# Substitutions in a minibinder against a bacterial reductase component

The starting design is a 70-residue, three-helix minibinder modelled against the putative reductase component of a bacterial 4-hydroxyphenylacetate 3-monooxygenase.

Starting design: QKSLINLYHELIMAKHLEDDEEAEEAMQQIDAKYKAMLAGPENSPETREAYEYFLREAAAYRAYSAKRNQ

Target: MTSPAATPSGVPAAFRAAMRRFASTVTVITACDHARRHGMTATAVTSLSMEPPSLLVCVHRQTLLHDILLRAPRFCVNVLHSEQGPVSAAFGGGIPPERRFDGEEWQESEHGVPFLRGAQANLFCRKAAAIPYGTHLILVGEVEQVELCEDTSPLLYHDAAYCIAAPAA

The predicted pose of the binder on its target:
């Protein structure tokens, strides 16, 4: 067995290295707060329960998204299509917040929540719980509505690169 | 040379994991990309606006990082 020195020293550094090995589906989380539209790119999203159908999102407390999701009663998880890398970048800081929703691809739900046309999926959520833990907030969303794209081609992020899904050989 | 799109996602991940060394490296590379764009044919009002926003967000993260490391 190789020595532990092949692994970064200390749990925090080793944990960061381990997380870079995850292949993650890229999403944009969107919400509306006092008629202002907001959104940020996120990958820390997972299913939670089926009673009711629900998901969770882990949001760093030092982000605009955190502050919005504490106040907003609803949000949308927009699972990005493989061709939507530019959307990921825009909502990751590449475009100022006030310009992120300028494109015609953005629609609004009956509750005023922005959602992205052409996304792999749009999961419309009611905020069911918000649980702080350390540096992050765990946001629980009860899924109220789902829209799906006809084809399956998600945008992935793995090992410092955007990639696409391919069948295992 | 990583693309600006890739660098922003690296920065997203670094901030999420509070990896200050990786965040700083990504921010420096993003800064260099904007400076190159502004020195060439990609110099536009849109690019300048994006760079100004990036500078504000980078300063905010550096302030957060400095406070956390006190």
């Amino acid at each position: 067995m190789t020595s532990p020195a092949a692994t970064p020293s200390g749990v925090p550094a080793a944990f960061r290295a381990a997380m870079r090995r995850f292949a993650s589906t890229v999403t944009v989380i969107t919400a509306c707060d006092h008629a202002r539209r907001h959104g940020m790119t996120a990958t820390a999203v997972t299913s939670l329960s089926m009673e009711p159908p629900s998901l969770l999102v882990c949001v760093h407390r030092q982000t605009l998204l955190h502050d919005i999701l504490l106040r907003a009663p609803r949000f949308c998880v927009n699972v990005l299509h493989s061709e939507q890398g530019p959307v990921s970048a825009a909502f990751g800081g590449g475009i100022p917040p006030e310009r992120r929703f300028d494109g015609e691809e953005w629609q609004e739900s009956e509750h005023g929540v922005p959602f992205l046309r052409g996304a792999q999926a749009n999961l419309f959520c009611r905020k069911a719980a918000a649980i702080p833990y350390g540096t992050h907030l765990i946001l629980v969303g009860e899924v109220e509505q789902v829209e799906l794209c006809e084809d399956t081609s998600p945008l992935l992020y793995h090992d410092a690169a955007y990639c696409i899904a391919a069948p295992a050989a | 040379q990583k693309s600006l799109i890739n660098l922003y996602h690296e920065l997203i991940m670094a901030k999420h994991l509070e990896d200050d060394e990786e965040a700083e490296e990504a921010m420096q590379q993003i800064d260099a990309k904007y400076k190159a764009m502004l020195a060439g044919p990609e110099n536009s009002p849109e690019t300048r606006e994006a760079y100004e926003y990036f500078l504000r967000e980078a300063a905010a993260y550096r302030a957060y990082s400095a406070k956390r490391n006190q």

The binder's first helix supplies most of the interface, running from target A89 and Y162 to target H136 and R16. The following loop meets target H60, and the third helix lies against target P96, P97, R99 and R100. All structures and binding effects here, however plausible, are computed predictions and not measurements.

Each variant is compared with the baseline, the best design so far. Residues belong to the binder unless marked as the target's.

## I12V and E18D

What follows from shortening both I12 in the first helix and E18 in the loop?

Result: The variant ranks higher and becomes the baseline. V12 still touches target G92 but leaves T41. D18 gives up target T135 while keeping its hydrogen bonds to target R16 and H60. Nearby, Y8 gains contact with target A89, and H16 loses some packing. Shorter side chains may let the helix settle differently, but neither substitution can be credited alone.

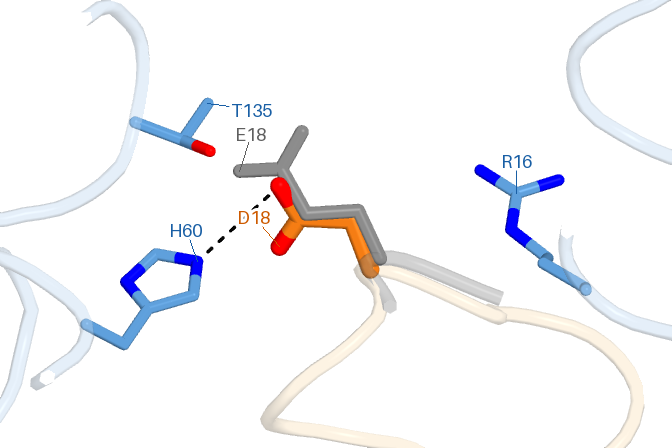
E18D is shown with the old side chain gray, the new one orange, and target R16, H60 and T135 blue. The close-ups each come from a single predicted structure, whose polar contacts are dashed; the text counts only contacts that most of the models share.

## E10Q and M13F

How does the first helix fare with a neutral amide at position 10 and an aromatic ring at 13?

Result: Predicted binding is far weaker. In the baseline, E10 rests against target A160 and M13 against target Y157. The variant cannot be placed reliably, so no new contacts reveal which substitution is responsible.

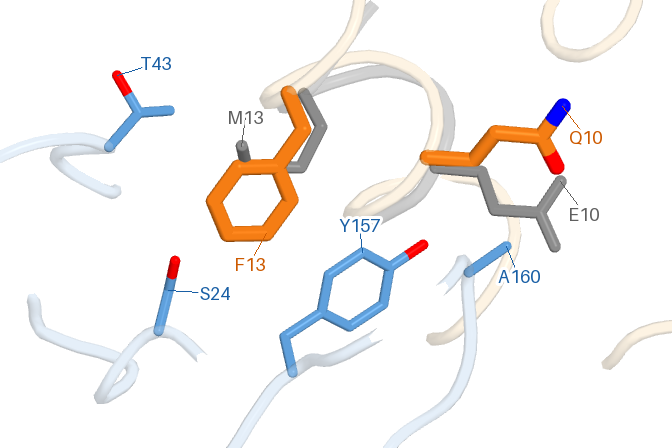
M13F and E10Q appear with target S24, T43, Y157 and A160.

## Y8F and K15T

Does it matter if Y8 loses its hydroxyl while K15, also in the first helix, becomes threonine?

Result: The pair is predicted to be harmless, and the baseline stays. F8 covers target A89, G93 and G94 just as tyrosine does, suggesting that the ring does the work. T15, like lysine, only grazes target H60.

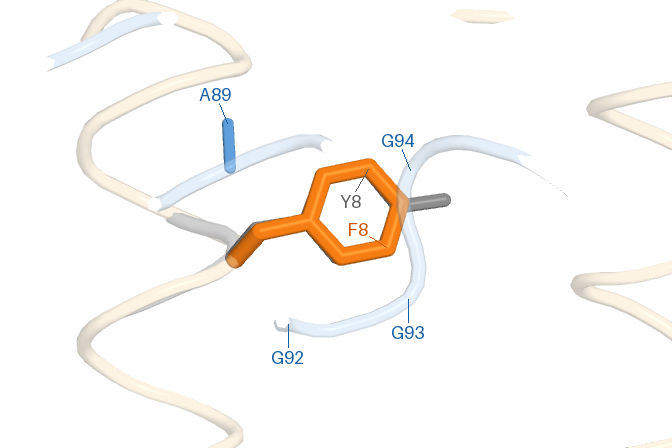
Y8F is shown beside target A89, G92, G93 and G94.

## Y8H and V12T

What if histidine and threonine make these first-helix positions more polar?

Result: Computed binding goes down sharply. H8 stays on target G93 and G94 but loses A89, while T12 replaces valine's packing with a hydrogen bond to the backbone of target G92. Burying polar groups means stripping away their water, a cost the new bond may not repay.

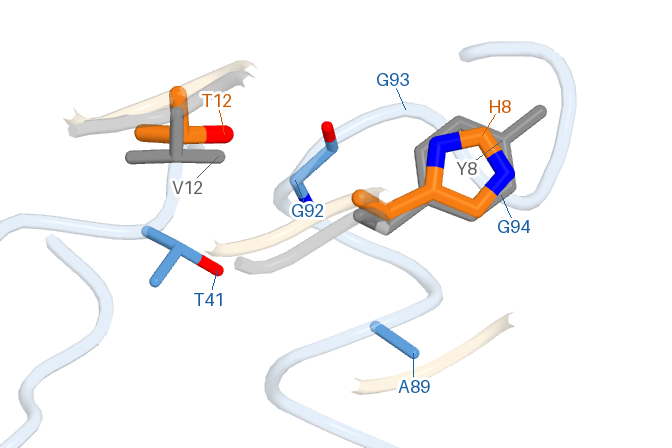
Y8H and V12T appear with target T41, A89, G92, G93 and G94.

## D19W

What happens when the loop's D19 becomes tryptophan?

Result: The predicted effect is strongly negative. D19 lies against target R16 and forms a salt bridge with target R20, whereas the variant has no dependable placement. A large neutral ring probably suits these arginines less than a small acid does.

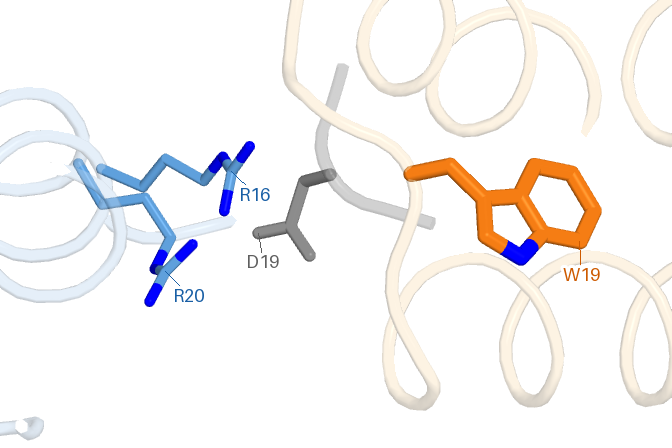
D19W is overlaid on the earlier design's pose, beside target R16 and R20.

## R48Q

Does replacing the third helix's R48 with uncharged glutamine make a difference?

Result: Predicted binding is about the same, and R48 stays. Neither side chain touches the target consistently, which probably explains the indifference. M13 picks up a contact with target T43, without evident benefit.

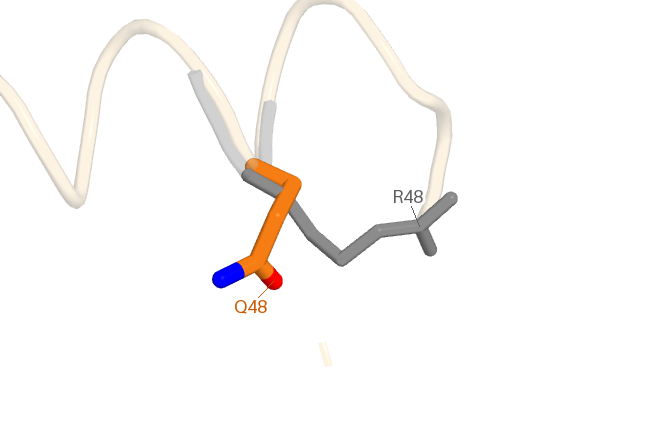
R48Q is shown with no target residue close enough to draw.

## H16M and N69Q

How do methionine at first-helix position 16 and glutamine near the binder's end affect the ranking?

Result: The variant ranks far lower. H16 hydrogen-bonds to target H136 through both backbone and side chain, while N69 has no lasting contact. That makes the lost histidine the likelier cause, though the variant's placement is too uncertain to confirm it.

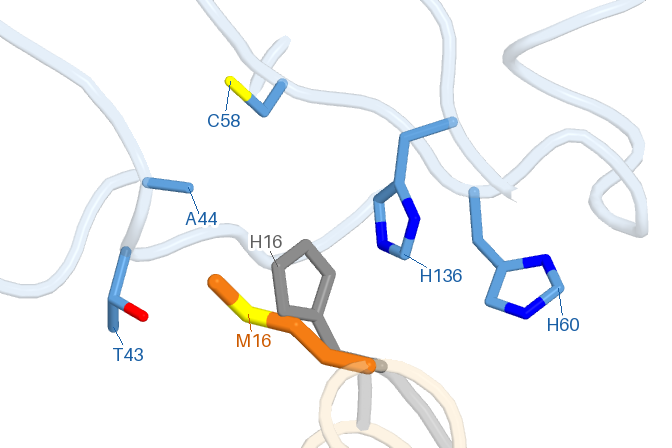
H16M is overlaid on the earlier design's pose, near target C58, H60 and H136.

## K15S

What does serine alone do at position 15?

Result: It is predicted to be very harmful. K15 only brushes target H60, and the variant finds no convincing position, so contacts do not explain the drop. Since threonine is tolerated alongside Y8F, lost charge alone is an unlikely reason.

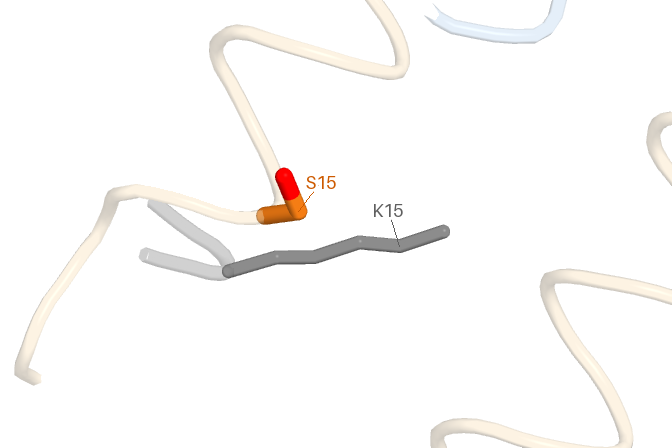
K15S is overlaid on the earlier design's pose, with no target residue near enough to draw.

## H9D and E49R

What comes of placing an acid at first-helix position 9 and a base at third-helix position 49?

Result: Predicted binding is much weaker. D9 keeps contact with target Y157 and Y162 but loses histidine's packing against target V26 and its hydrogen bond to target S88. R49 leaves target P96 and turns a salt bridge with target R99 into a meeting of positive charges. Either change could be costly.

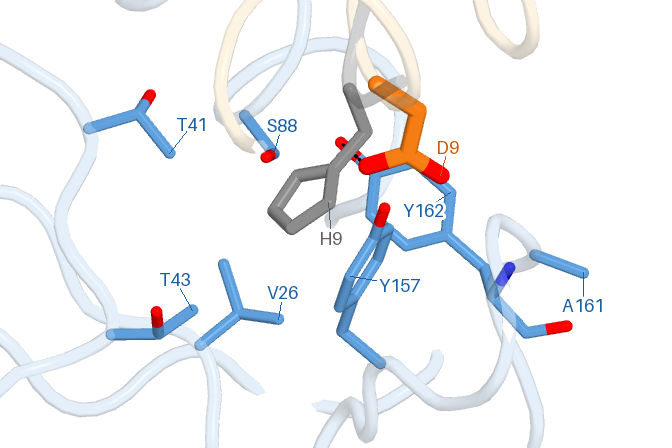
H9D is shown among target V26, S88, Y157 and Y162.

## I5S and V12M

What if the first helix carries a smaller residue at position 5 and a longer one at 12?

Result: The predicted effect is neutral, and neither is kept. I5 sits against target G85, P86, A89 and Y162, a patch that serine scarcely reaches. M12 touches target T41 instead of G92. Y8 also loses target A89, and H9 its bond to target S88. Either isoleucine's packing is dispensable or methionine compensates.

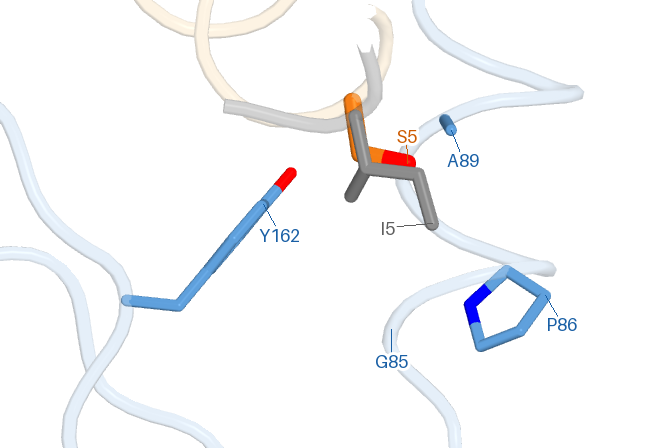
I5S appears with target G85, P86, A89 and Y162.

## I5D and E10Q

How does the first helix respond to gaining an acid at position 5 and losing one at 10?

Result: Computed binding goes up, and both substitutions enter the baseline. D5 retains only target A89 from isoleucine's patch, while Q10 leaves target A160 and skims Y157. These sparser contacts do not explain the gain. E10Q's presence here does cast suspicion on M13F in the earlier pairing.

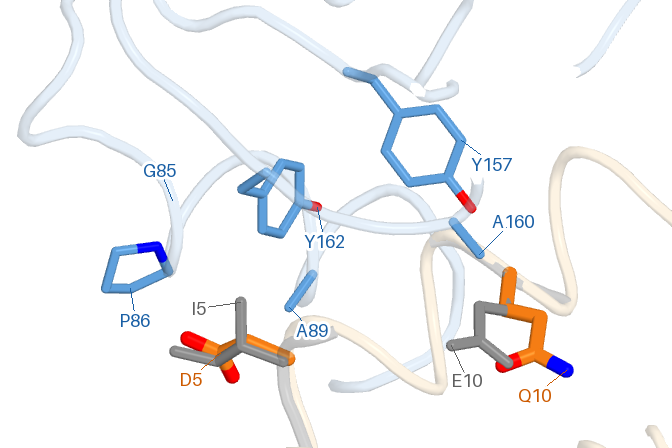
I5D and E10Q appear with target G85, P86, A89, Y157, A160 and Y162.

## H16M and A23V

How does methionine at position 16 fare when paired with valine in the second helix?

Result: This variant ranks lower. M16 nestles against target C58 and H136 and keeps the backbone hydrogen bond, but histidine's side-chain bond is gone. Position 23 makes no stable contact either way. Both H16M variants thus suggest that packing cannot replace the polar link to target H136.

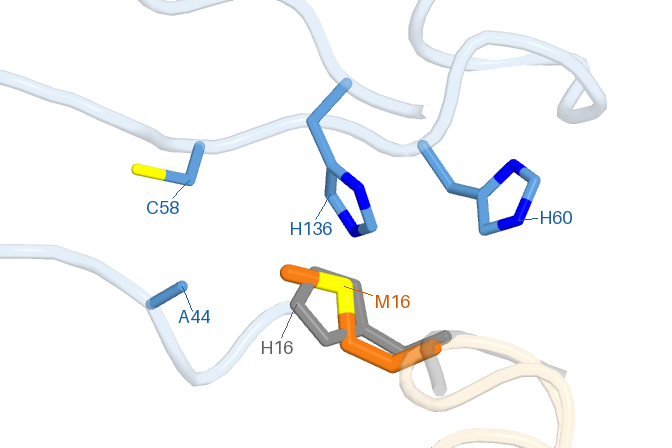
H16M is shown with target A44, C58, H60 and H136.

## A50N

What happens when the third helix's A50 grows into asparagine?

Result: The substitution is predicted to be helpful and joins the baseline. Alanine hardly reaches target G94 and P96, whereas N50 hydrogen-bonds to target R99. E46 also gains a salt bridge to that arginine. Surrounding its positive charge with oxygen atoms plausibly accounts for the gain.

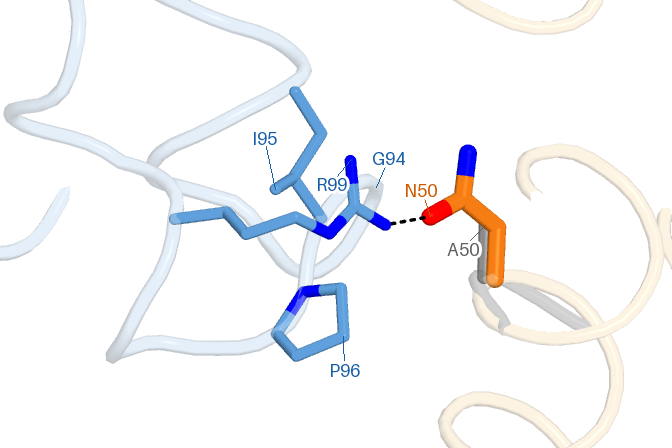
A50N appears beside target G94, I95, P96 and R99.

## D18V

What is the effect of a nonpolar valine at loop position 18?

Result: Predicted binding is weaker. The backbone hydrogen bond to target R16 survives, but valine trades aspartate's bond and packing with target H60 for contact with T135. Both glutamate and aspartate bond to that histidine, so an acceptor seems valuable here.

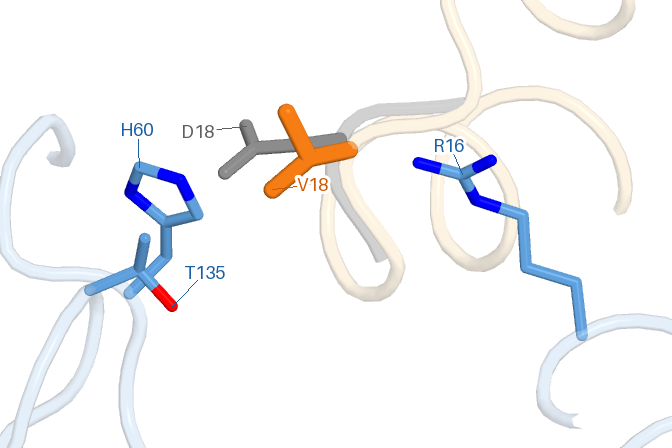
D18V is shown with target R16, H60 and T135.

## N50F and Y53Q

What if the third helix gains a ring at position 50 and loses one at 53?

Result: The predicted effect is negative. F50 leans on target I95 and P96 but cannot hydrogen-bond to target R99. Q53 keeps target P96 and P97 while losing tyrosine's contacts with target G93, I95 and R100. A new salt bridge from E57 to target R100 apparently does not make up the difference.

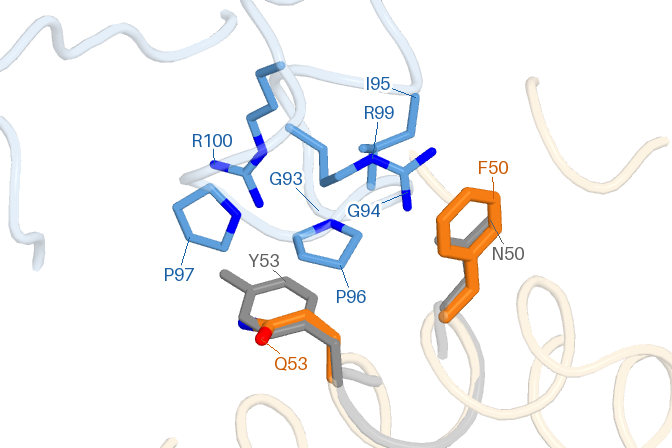
Y53Q and N50F appear with target G93, I95, P96, P97, R99 and R100.

## D5L and Y53F

How does the design rank with more hydrophobic residues at positions 5 and 53?

Result: It ranks lower. L5 regains the patch that isoleucine occupies in the starting design, and F53 preserves tyrosine's packing but loses the hydrogen bond to target R100. The missing hydroxyl, the missing acid or both may be responsible.

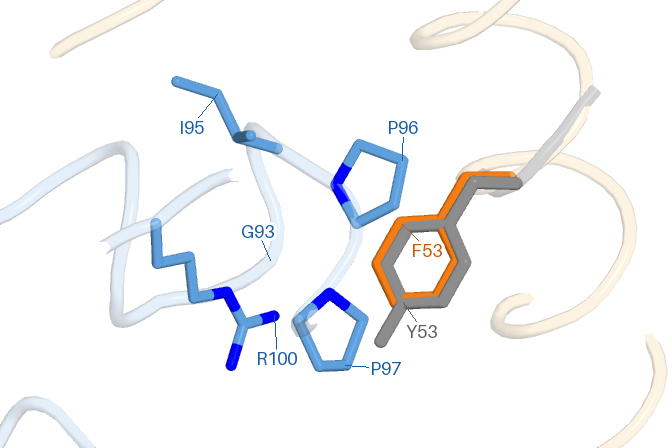
Y53F is shown against target G93, I95, P96, P97 and R100.

## D5E

Does the length of the acid at position 5 matter?

Result: Computed binding holds about level, so D5 remains. Glutamate adds target P86 to the existing contact with target A89. Again, extra packing at this position seems to count for little.

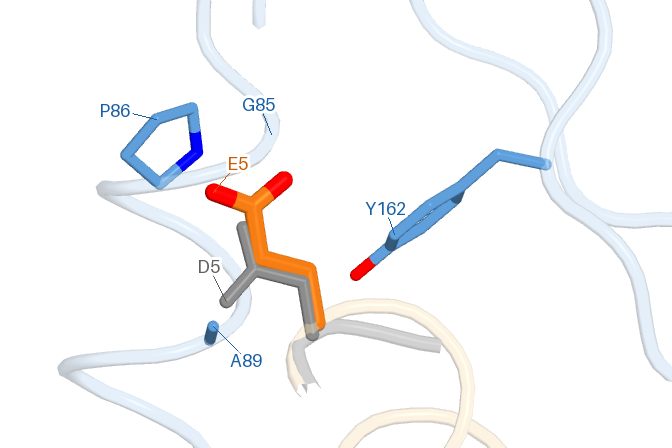
D5E appears with target G85, P86, A89 and Y162.

## N6Q and M13W

What follows from enlarging both N6 and M13 in the first helix?

Result: The pair is predicted to be harmless but is not carried forward. Q6 touches target Y162 in place of asparagine's hydrogen bonds to the backbone of target A160 and Y162. W13 keeps target Y157 and exchanges target T43 for M19. A gain may mask a loss, but tryptophan's fit argues against bulk alone explaining the M13F variant.

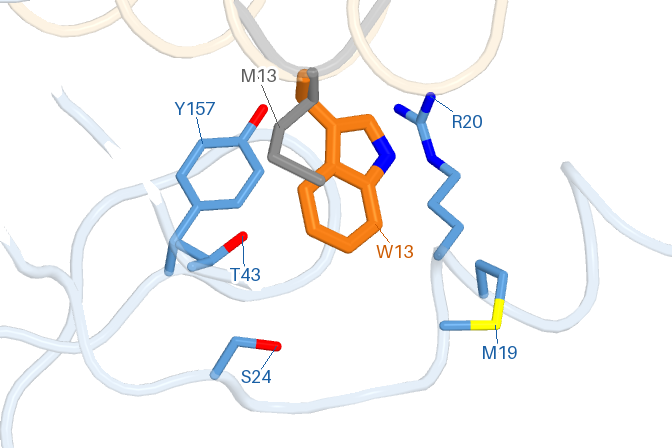
M13W is shown among target M19, R20, S24, T43 and Y157.

## The best design and what the target favors

The best design carries I5D, E10Q, I12V, E18D and A50N. It ranks far higher than the start, and its interface is confidently predicted.

Final design: QKSLDNLYHQLVMAKHLDDDEEAEEAMQQIDAKYKAMLAGPENSPETRENYEYFLREAAAYRAYSAKRNQ

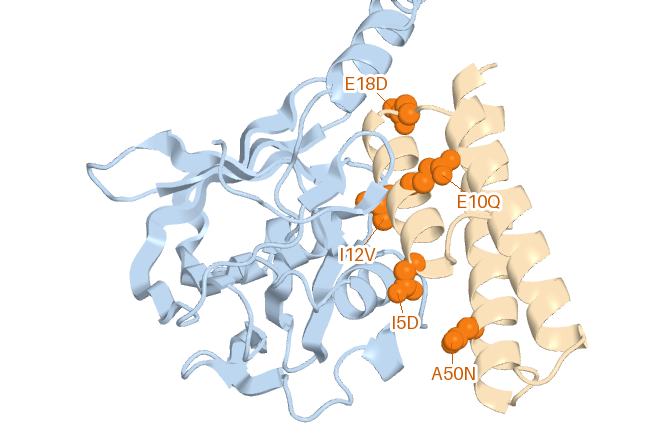
The whole final complex shows the target in pale blue and the binder in pale orange, with side chains that differ from the start as orange spheres.

Along the first helix, the predictions favor tyrosine or phenylalanine at position 8 over target G93 and G94, histidine at 9 against target V26, Y157 and Y162, a nonpolar residue such as valine at 12, and histidine at 16 for target H136. Position 5 accepts either acid, and position 13 can meet target Y157 with methionine or, alongside N6Q, tryptophan.

In the loop, they favor aspartates at 18 and 19, facing target H60 and R16. On the third helix, they favor E46, E49 and N50 around target R99, with Y53 covering the target's prolines and bonding to target R100.

The predictions discourage serine at 15, positive charge beside target R99, more polar residues at 8 and 12 together, and trading hydrogen bonds for nonpolar packing at 16, 18, 50 or 53. Preferences drawn from paired substitutions remain less certain than those tested singly.